Biochemist: What are we starting from?

Structural biologist: The target is a carrier domain-containing protein from Actinomycetes, possibly just one domain of it: MGTSTENASVEQQLLSFLEERTKTPWTPDRDLFADGGLSSLFAMELVVHLESTYDIMVAGPDLQLTNFRTVNAMVAMVDRLRQAAGE

The binder is a nanobody, numbered sequentially along its chain: QVQLVEYGGGSVQAGGYLRLSCVASGSISSSYPMGWYRQAPGKERELVASIDGDGRTLYADSVKGRFTISRDNAKNTVYLQMNSLKPEDTAVYYCAALKFSEIFEFYWGQGTQVTVSS

Here is the predicted structure of the unmutated complex.
């Protein structure tokens, strides 16, 4: 067994997760919740998915819709929160 | 102020059943999605089941066909019927609700222990 897919970037992991759950492809800059986007029920799954998958806590000022609107935003938030947790 | 309180946890043999309930108090809209999460020691917290105000549901693959989520909006209560329980279902089960707006407001219960013995 060579290197597994667990080494995929956070971006790649999130795009794969979204495609699996929604059955549509996504791009890193596409708004998840704009017209024709995902429902608040999915937001409930998404926040916990990020916390569990990346061992972070999303709380306080990070619980903002702008941090979840795109894969790019979520990647930036995850990277920032992983660094804070390590410190 | 919103409070979520879980009931119905306990110990049961494999193959058994439990029914969890989560009673919400305070200003909770029936439009907020609610759900059950679980976390076993040393494992990641995972969504078990969720239900929105229209009754649409989501289930984790590991529980699909065995667990059923339902809600009674008149009682501000969400239920999780857990059938065919397995030892790997052992975890602390948390009730949660999400106010979906410009700022996400997650409300969490204190958790209730479910232990399934083989």

Every structure and outcome here comes from computation, with no measured affinities behind it.

Biochemist: How does the nanobody sit?

Structural biologist: Mainly against the target helix bearing Ser40, Leu41, Ala43, Met44, Val47 and Val48. CDR3 reaches on to the target's Phe33, Leu63, Leu65 and Phe68, while CDR1, CDR2 and framework residues add contacts along the helix.

Biochemist: The binder's Leu98, in CDR3, rests on the target's Ala43 and Met44. Does L98F bind more tightly than the starting design?

Structural biologist: Yes, it is predicted to, and it becomes the baseline. Phe98 keeps both partners, and its broad ring probably covers them better. Elsewhere, the binder's Pro33 loses contact with Met44, and its Arg45 loses a salt bridge to the target's Glu51.

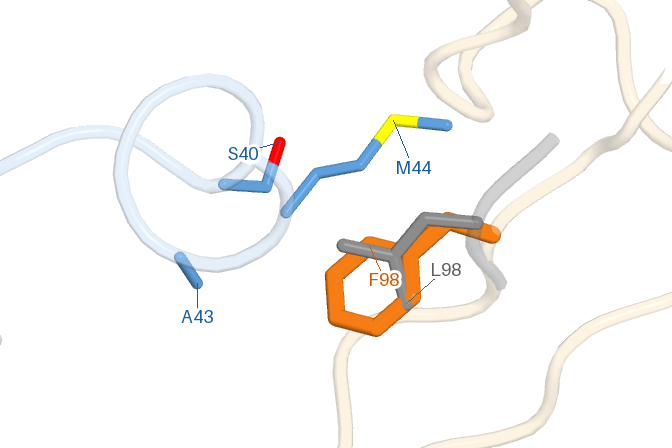
L98F beside target Ser40, Ala43 and Met44, with the old side chain gray, the new one orange and target residues blue. Each close-up shows one of several predicted models, with close polar atoms joined by dashes; some don't hold up in repeat predictions, and the text doesn't count them.

Biochemist: Phe100 of CDR3 lies against the target's Phe33, Ser40, Ala43 and Leu65. Say we make F100L: gain, loss or no real change?

Structural biologist: A large predicted loss, with no reliable placement on the target. Leucine is still hydrophobic, but may be too small to span that patch.

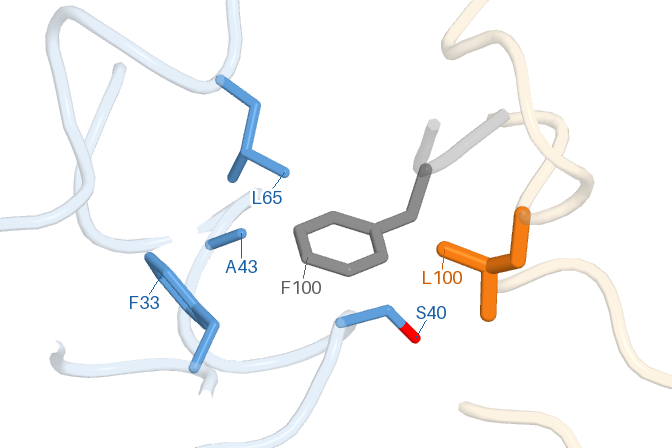
F100L laid onto the earlier pose, with target Phe33, Ser40, Ala43 and Leu65.

Biochemist: The binder's Phe104 nestles among the target's Val47, Leu63, Leu65 and Phe68, with a backbone hydrogen bond to Leu63. Does F104Y gain or lose affinity?

Structural biologist: It loses a great deal of predicted affinity, and its position becomes uncertain. The added hydroxyl would likely be crowded among nonpolar groups, without a hydrogen-bonding partner.

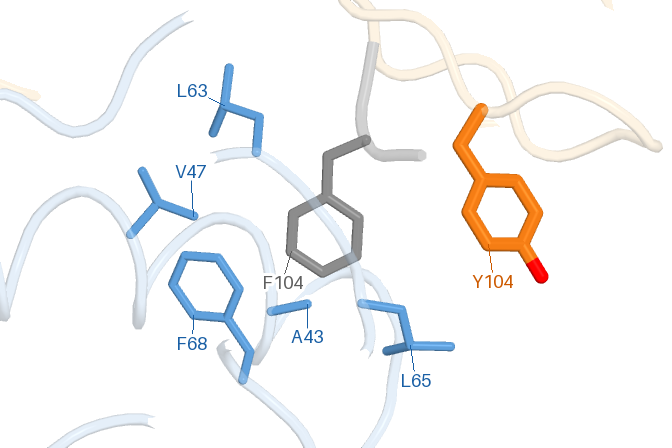
F104Y laid onto the earlier pose, with target Ala43, Val47, Leu63, Leu65 and Phe68.

Biochemist: Thr57 in CDR2 only grazes the target's Leu41. Is T57S a good or bad idea?

Structural biologist: Neither; predicted binding holds steady, so threonine stays. Serine is just as marginal, suggesting the missing methyl did little.

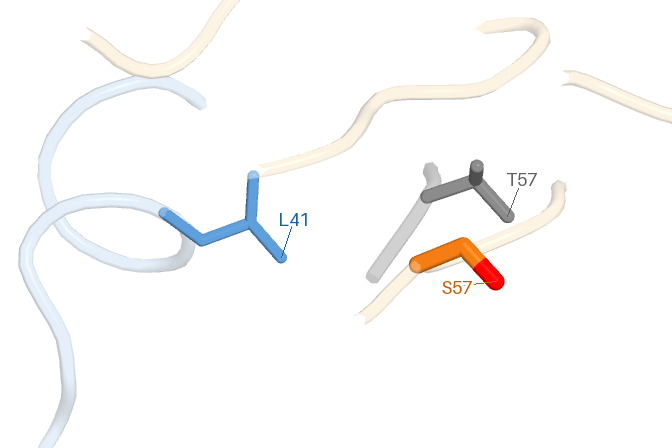
T57S near target Leu41.

Biochemist: Back to the binder's Phe98, over the target's Ala43 and Met44. Does F98H bind more tightly than the baseline?

Structural biologist: No, binding is predicted to be far weaker, and no dependable pose emerges. Histidine keeps a ring, but a polar one, probably ill suited to those greasy side chains.

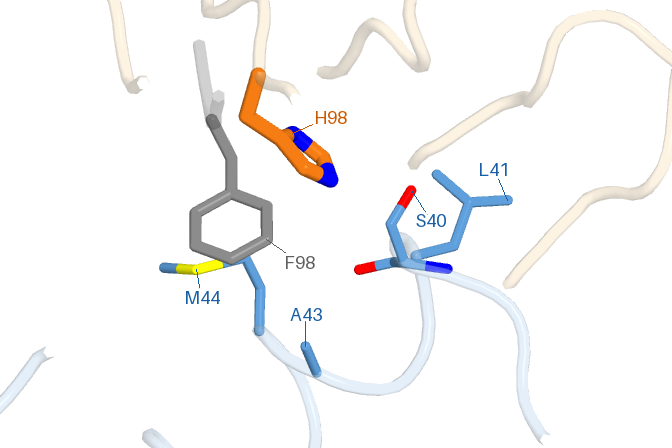
F98H with target Ser40, Leu41, Ala43 and Met44.

Biochemist: Phe106 of CDR3 contacts the target's Met44, Val47 and Leu63. What would F106L change?

Structural biologist: Nothing much in predicted binding, so we keep phenylalanine. Leu106 only brushes Met44, Val47 and Val48, while the binder's Glu44 picks up the target's Ser52. This ring seems dispensable.

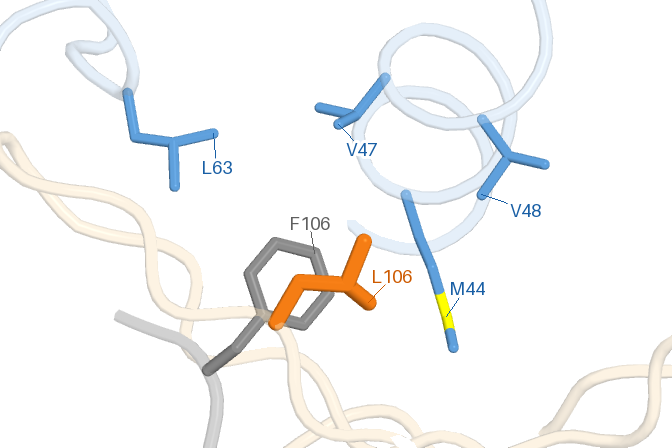
F106L with target Met44, Val47, Val48 and Leu63.

Biochemist: Gly35 in CDR1 hardly reaches the target's Met44. Which way does affinity move with G35S?

Structural biologist: Down, in the prediction. Serine makes no more contact than glycine, and the binder's Leu58 comes off the target's Leu41. Even a small side chain here may nudge the partners out of alignment.

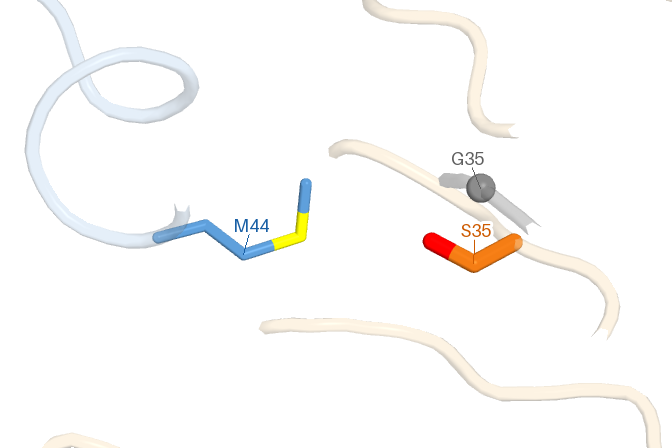
G35S near target Met44.

Biochemist: The binder's Ala96, at the base of CDR3, also just skims the target's Met44. A96R: good idea or bad?

Structural biologist: Bad for predicted binding, which drops sharply, leaving no trustworthy pose. A long, charged side chain probably cannot fit beside this hydrophobic face.

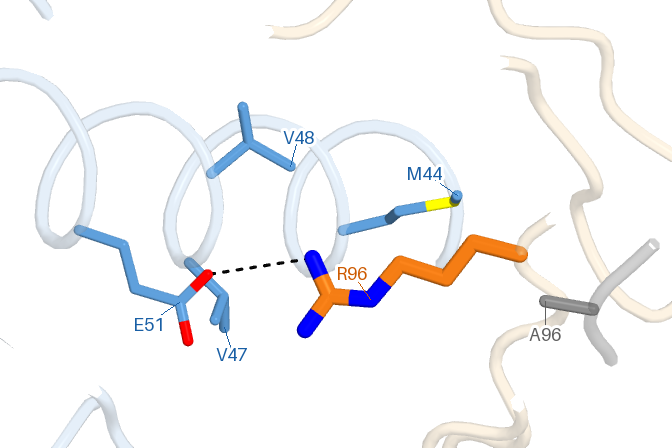
A96R with target Met44, Val47, Val48 and Glu51.

Biochemist: Asp52 in CDR2 leans on the target's Leu41. Is D52S a tighter binder than the baseline?

Structural biologist: No, it is predicted to be much weaker, and cannot be placed with confidence. One contact with leucine hardly explains that. Perhaps the aspartate helps hold CDR2 in shape.

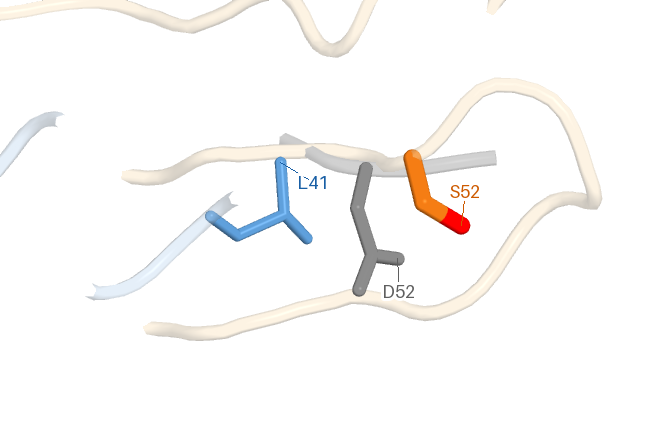
D52S beside target Leu41.

Biochemist: Ser101 in CDR3 makes only glancing contact with the target's Leu65. Suppose we introduce S101G: gain, loss or neither?

Structural biologist: A predicted gain, making L98F/S101G the baseline. Glycine is equally peripheral, though the binder's Glu44 now meets the target's Ser52. The local contacts don't explain the gain; glycine may let the loop turn more comfortably.

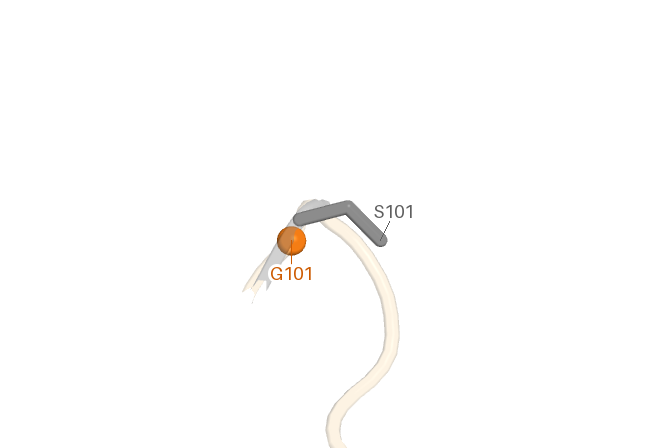
S101G, with no target residue close enough to draw.

Biochemist: The binder's Phe100 still covers the target's Phe33, Ser40, Ala43 and Leu65. Does F100Q lose or gain affinity?

Structural biologist: It loses heavily in the prediction. Gln100 touches Phe33 and Ser40 and hydrogen-bonds to the latter, but gives up Ala43 and Leu65. The binder's Phe98, Ile103 and Phe104 gain contacts with the target's Ser40, Leu63 and Phe33, respectively, without making up the difference. Taken with the leucine mutant, this suggests the site wants a large aromatic surface.

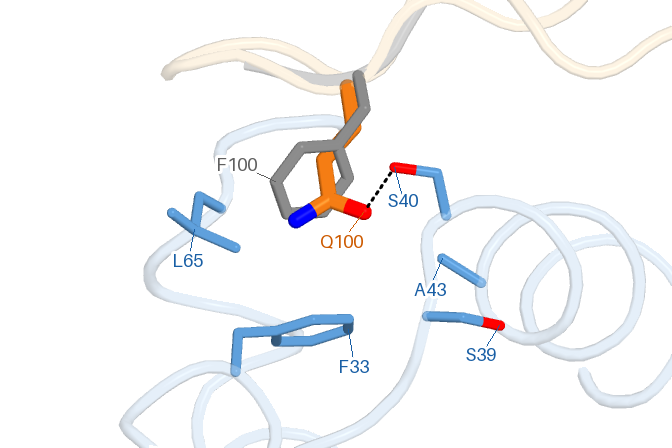
F100Q with target Phe33, Ser39, Ser40, Ala43 and Leu65.

Biochemist: Pro33 in CDR1 sits against the target's Ser40 and Leu41. Is P33V a good or bad move?

Structural biologist: Good: predicted affinity rises greatly, and the swap joins the baseline. Val33 keeps both contacts and adds Met44, so its branched side chain probably fits the helix better. That comes despite the binder's Tyr37 losing a hydrogen bond to the Met44 backbone, and its Leu47 and Ile103 leaving the target's Glu45 and Gln64, respectively.

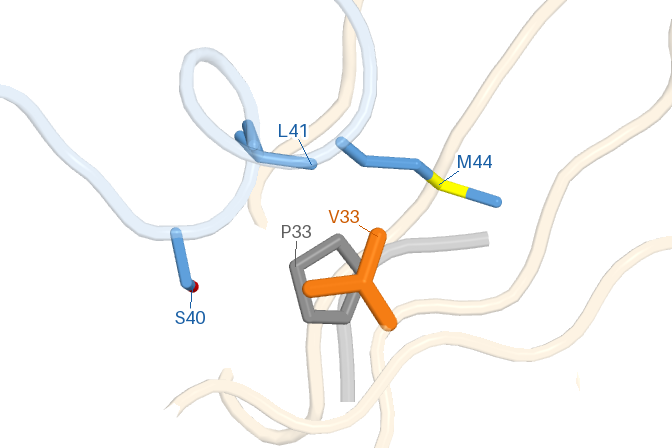
P33V with target Ser40, Leu41 and Met44.

Biochemist: The binder's Phe98 remains on the target's Ala43 and Met44. Does F98I tighten binding?

Structural biologist: No, predicted binding is far weaker, with no convincing pose. Since leucine was workable, hydrophobicity alone seems insufficient. Isoleucine branches next to the backbone, which may fit poorly here.

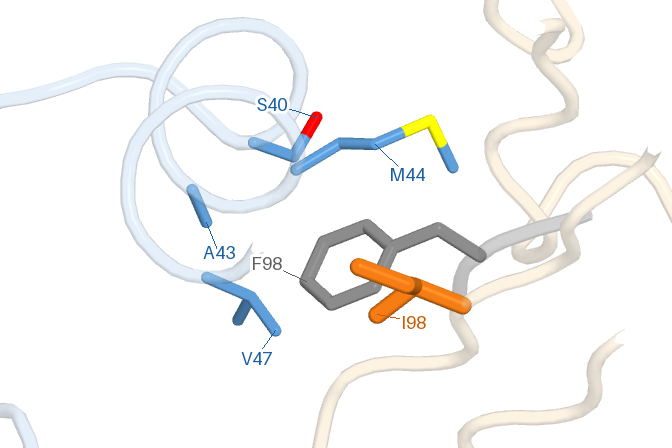
F98I with target Ser40, Ala43, Met44 and Val47.

Biochemist: And F98W, replacing that same ring over Ala43 and Met44: gain, loss or no change?

Structural biologist: A large computed loss, and the binding mode is again unresolved. Tryptophan is probably too bulky. The site appears selective for size and shape as well as polarity.

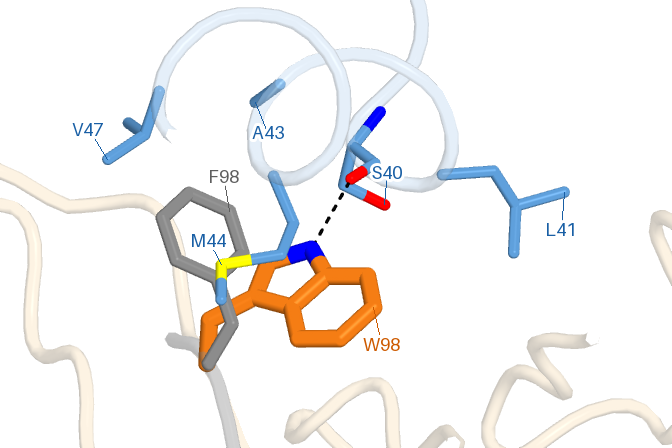
F98W with target Ser40, Leu41, Ala43, Met44 and Val47.

Biochemist: Glu102 of CDR3 forms a backbone hydrogen bond with the target's Leu65 and a salt bridge with its Arg69. Does E102D gain or lose affinity?

Structural biologist: Neither, by prediction, so glutamate stays. The shorter aspartate loses the salt bridge but keeps the backbone bond, suggesting that the charge pair contributes little.

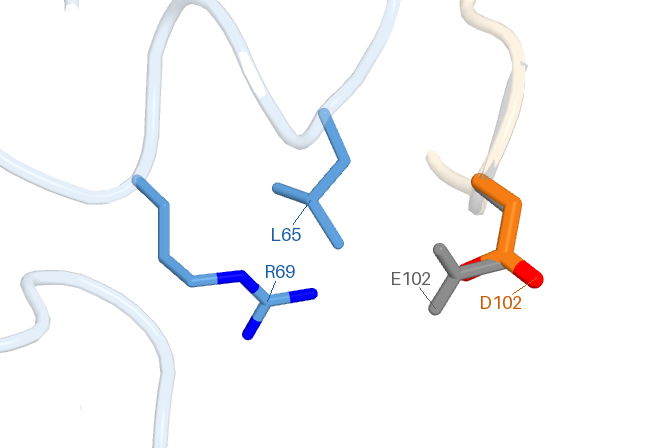
E102D with target Leu65 and Arg69.

Biochemist: Returning to the binder's Asp52, against the target's Leu41, is D52P a good or bad idea?

Structural biologist: Bad; predicted binding falls steeply, and no pose is credible. Proline might distort CDR2, but serine fared very poorly too, so losing the aspartate itself is the likelier common cause.

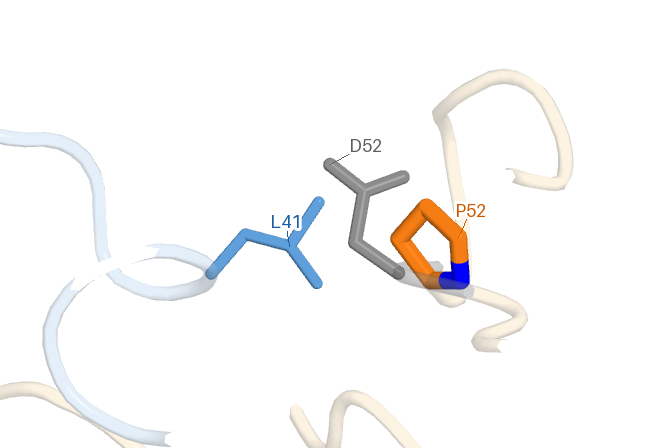
D52P beside target Leu41.

Biochemist: The binder's Gly101 scarcely meets the target's Leu65. Does G101W bind more tightly than the baseline?

Structural biologist: No, it is predicted to bind more weakly. Tryptophan still only grazes Leu65, although the binder's Ile103 regains the target's Gln64. With glycine ahead of both serine and tryptophan, backbone freedom may matter more here than side-chain surface.

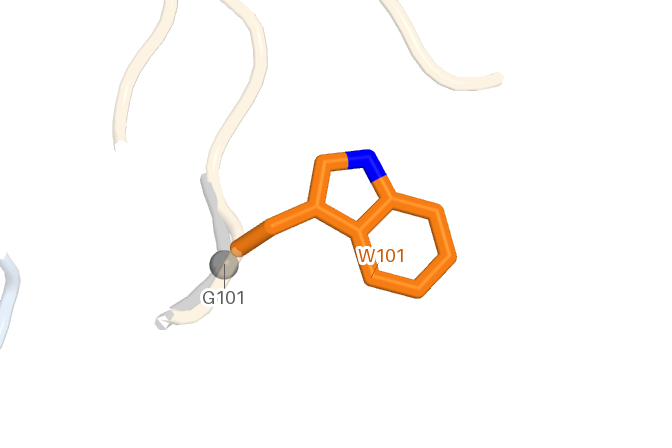
G101W, with no target residue near enough to show.

Biochemist: Which design comes out best overall?

Structural biologist: P33V/L98F/S101G, with a confidently modelled interface and far better predicted binding than the start: QVQLVEYGGGSVQAGGYLRLSCVASGSISSSYVMGWYRQAPGKERELVASIDGDGRTLYADSVKGRFTISRDNAKNTVYLQMNSLKPEDTAVYYCAAFKFGEIFEFYWGQGTQVTVSS

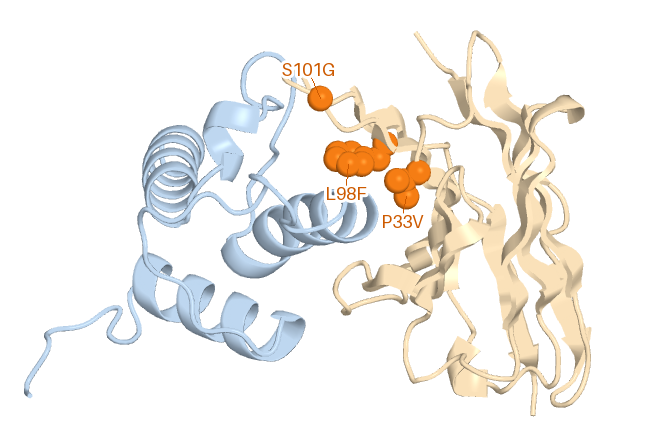
The final complex, with the target pale blue, the binder pale orange and side chains that differ from the start as orange spheres.

Biochemist: So what does this target want from a binder?

Structural biologist: The predictions favor closely fitted nonpolar side chains. That means valine at binder position 33 against the target's Ser40, Leu41 and Met44, and three phenylalanines in CDR3: 98 over Ala43 and Met44, 100 across Phe33, Ser40, Ala43 and Leu65, and 104 among Val47, Leu63, Leu65 and Phe68. The binder's Tyr37, Phe106 and Trp108 cover more of the helix, and its residues 102 and 104 make backbone hydrogen bonds to the target's Leu65 and Leu63.

They also favor keeping the binder's Asp52, glycine at 35 and 101, and alanine at 96, while tolerating conservative swaps at 57, 102 and 106. They argue against polar replacements for the phenylalanines at 98, 100 and 104, a smaller side chain at 100, isoleucine or tryptophan at 98, and added bulk at 35, 96 or 101.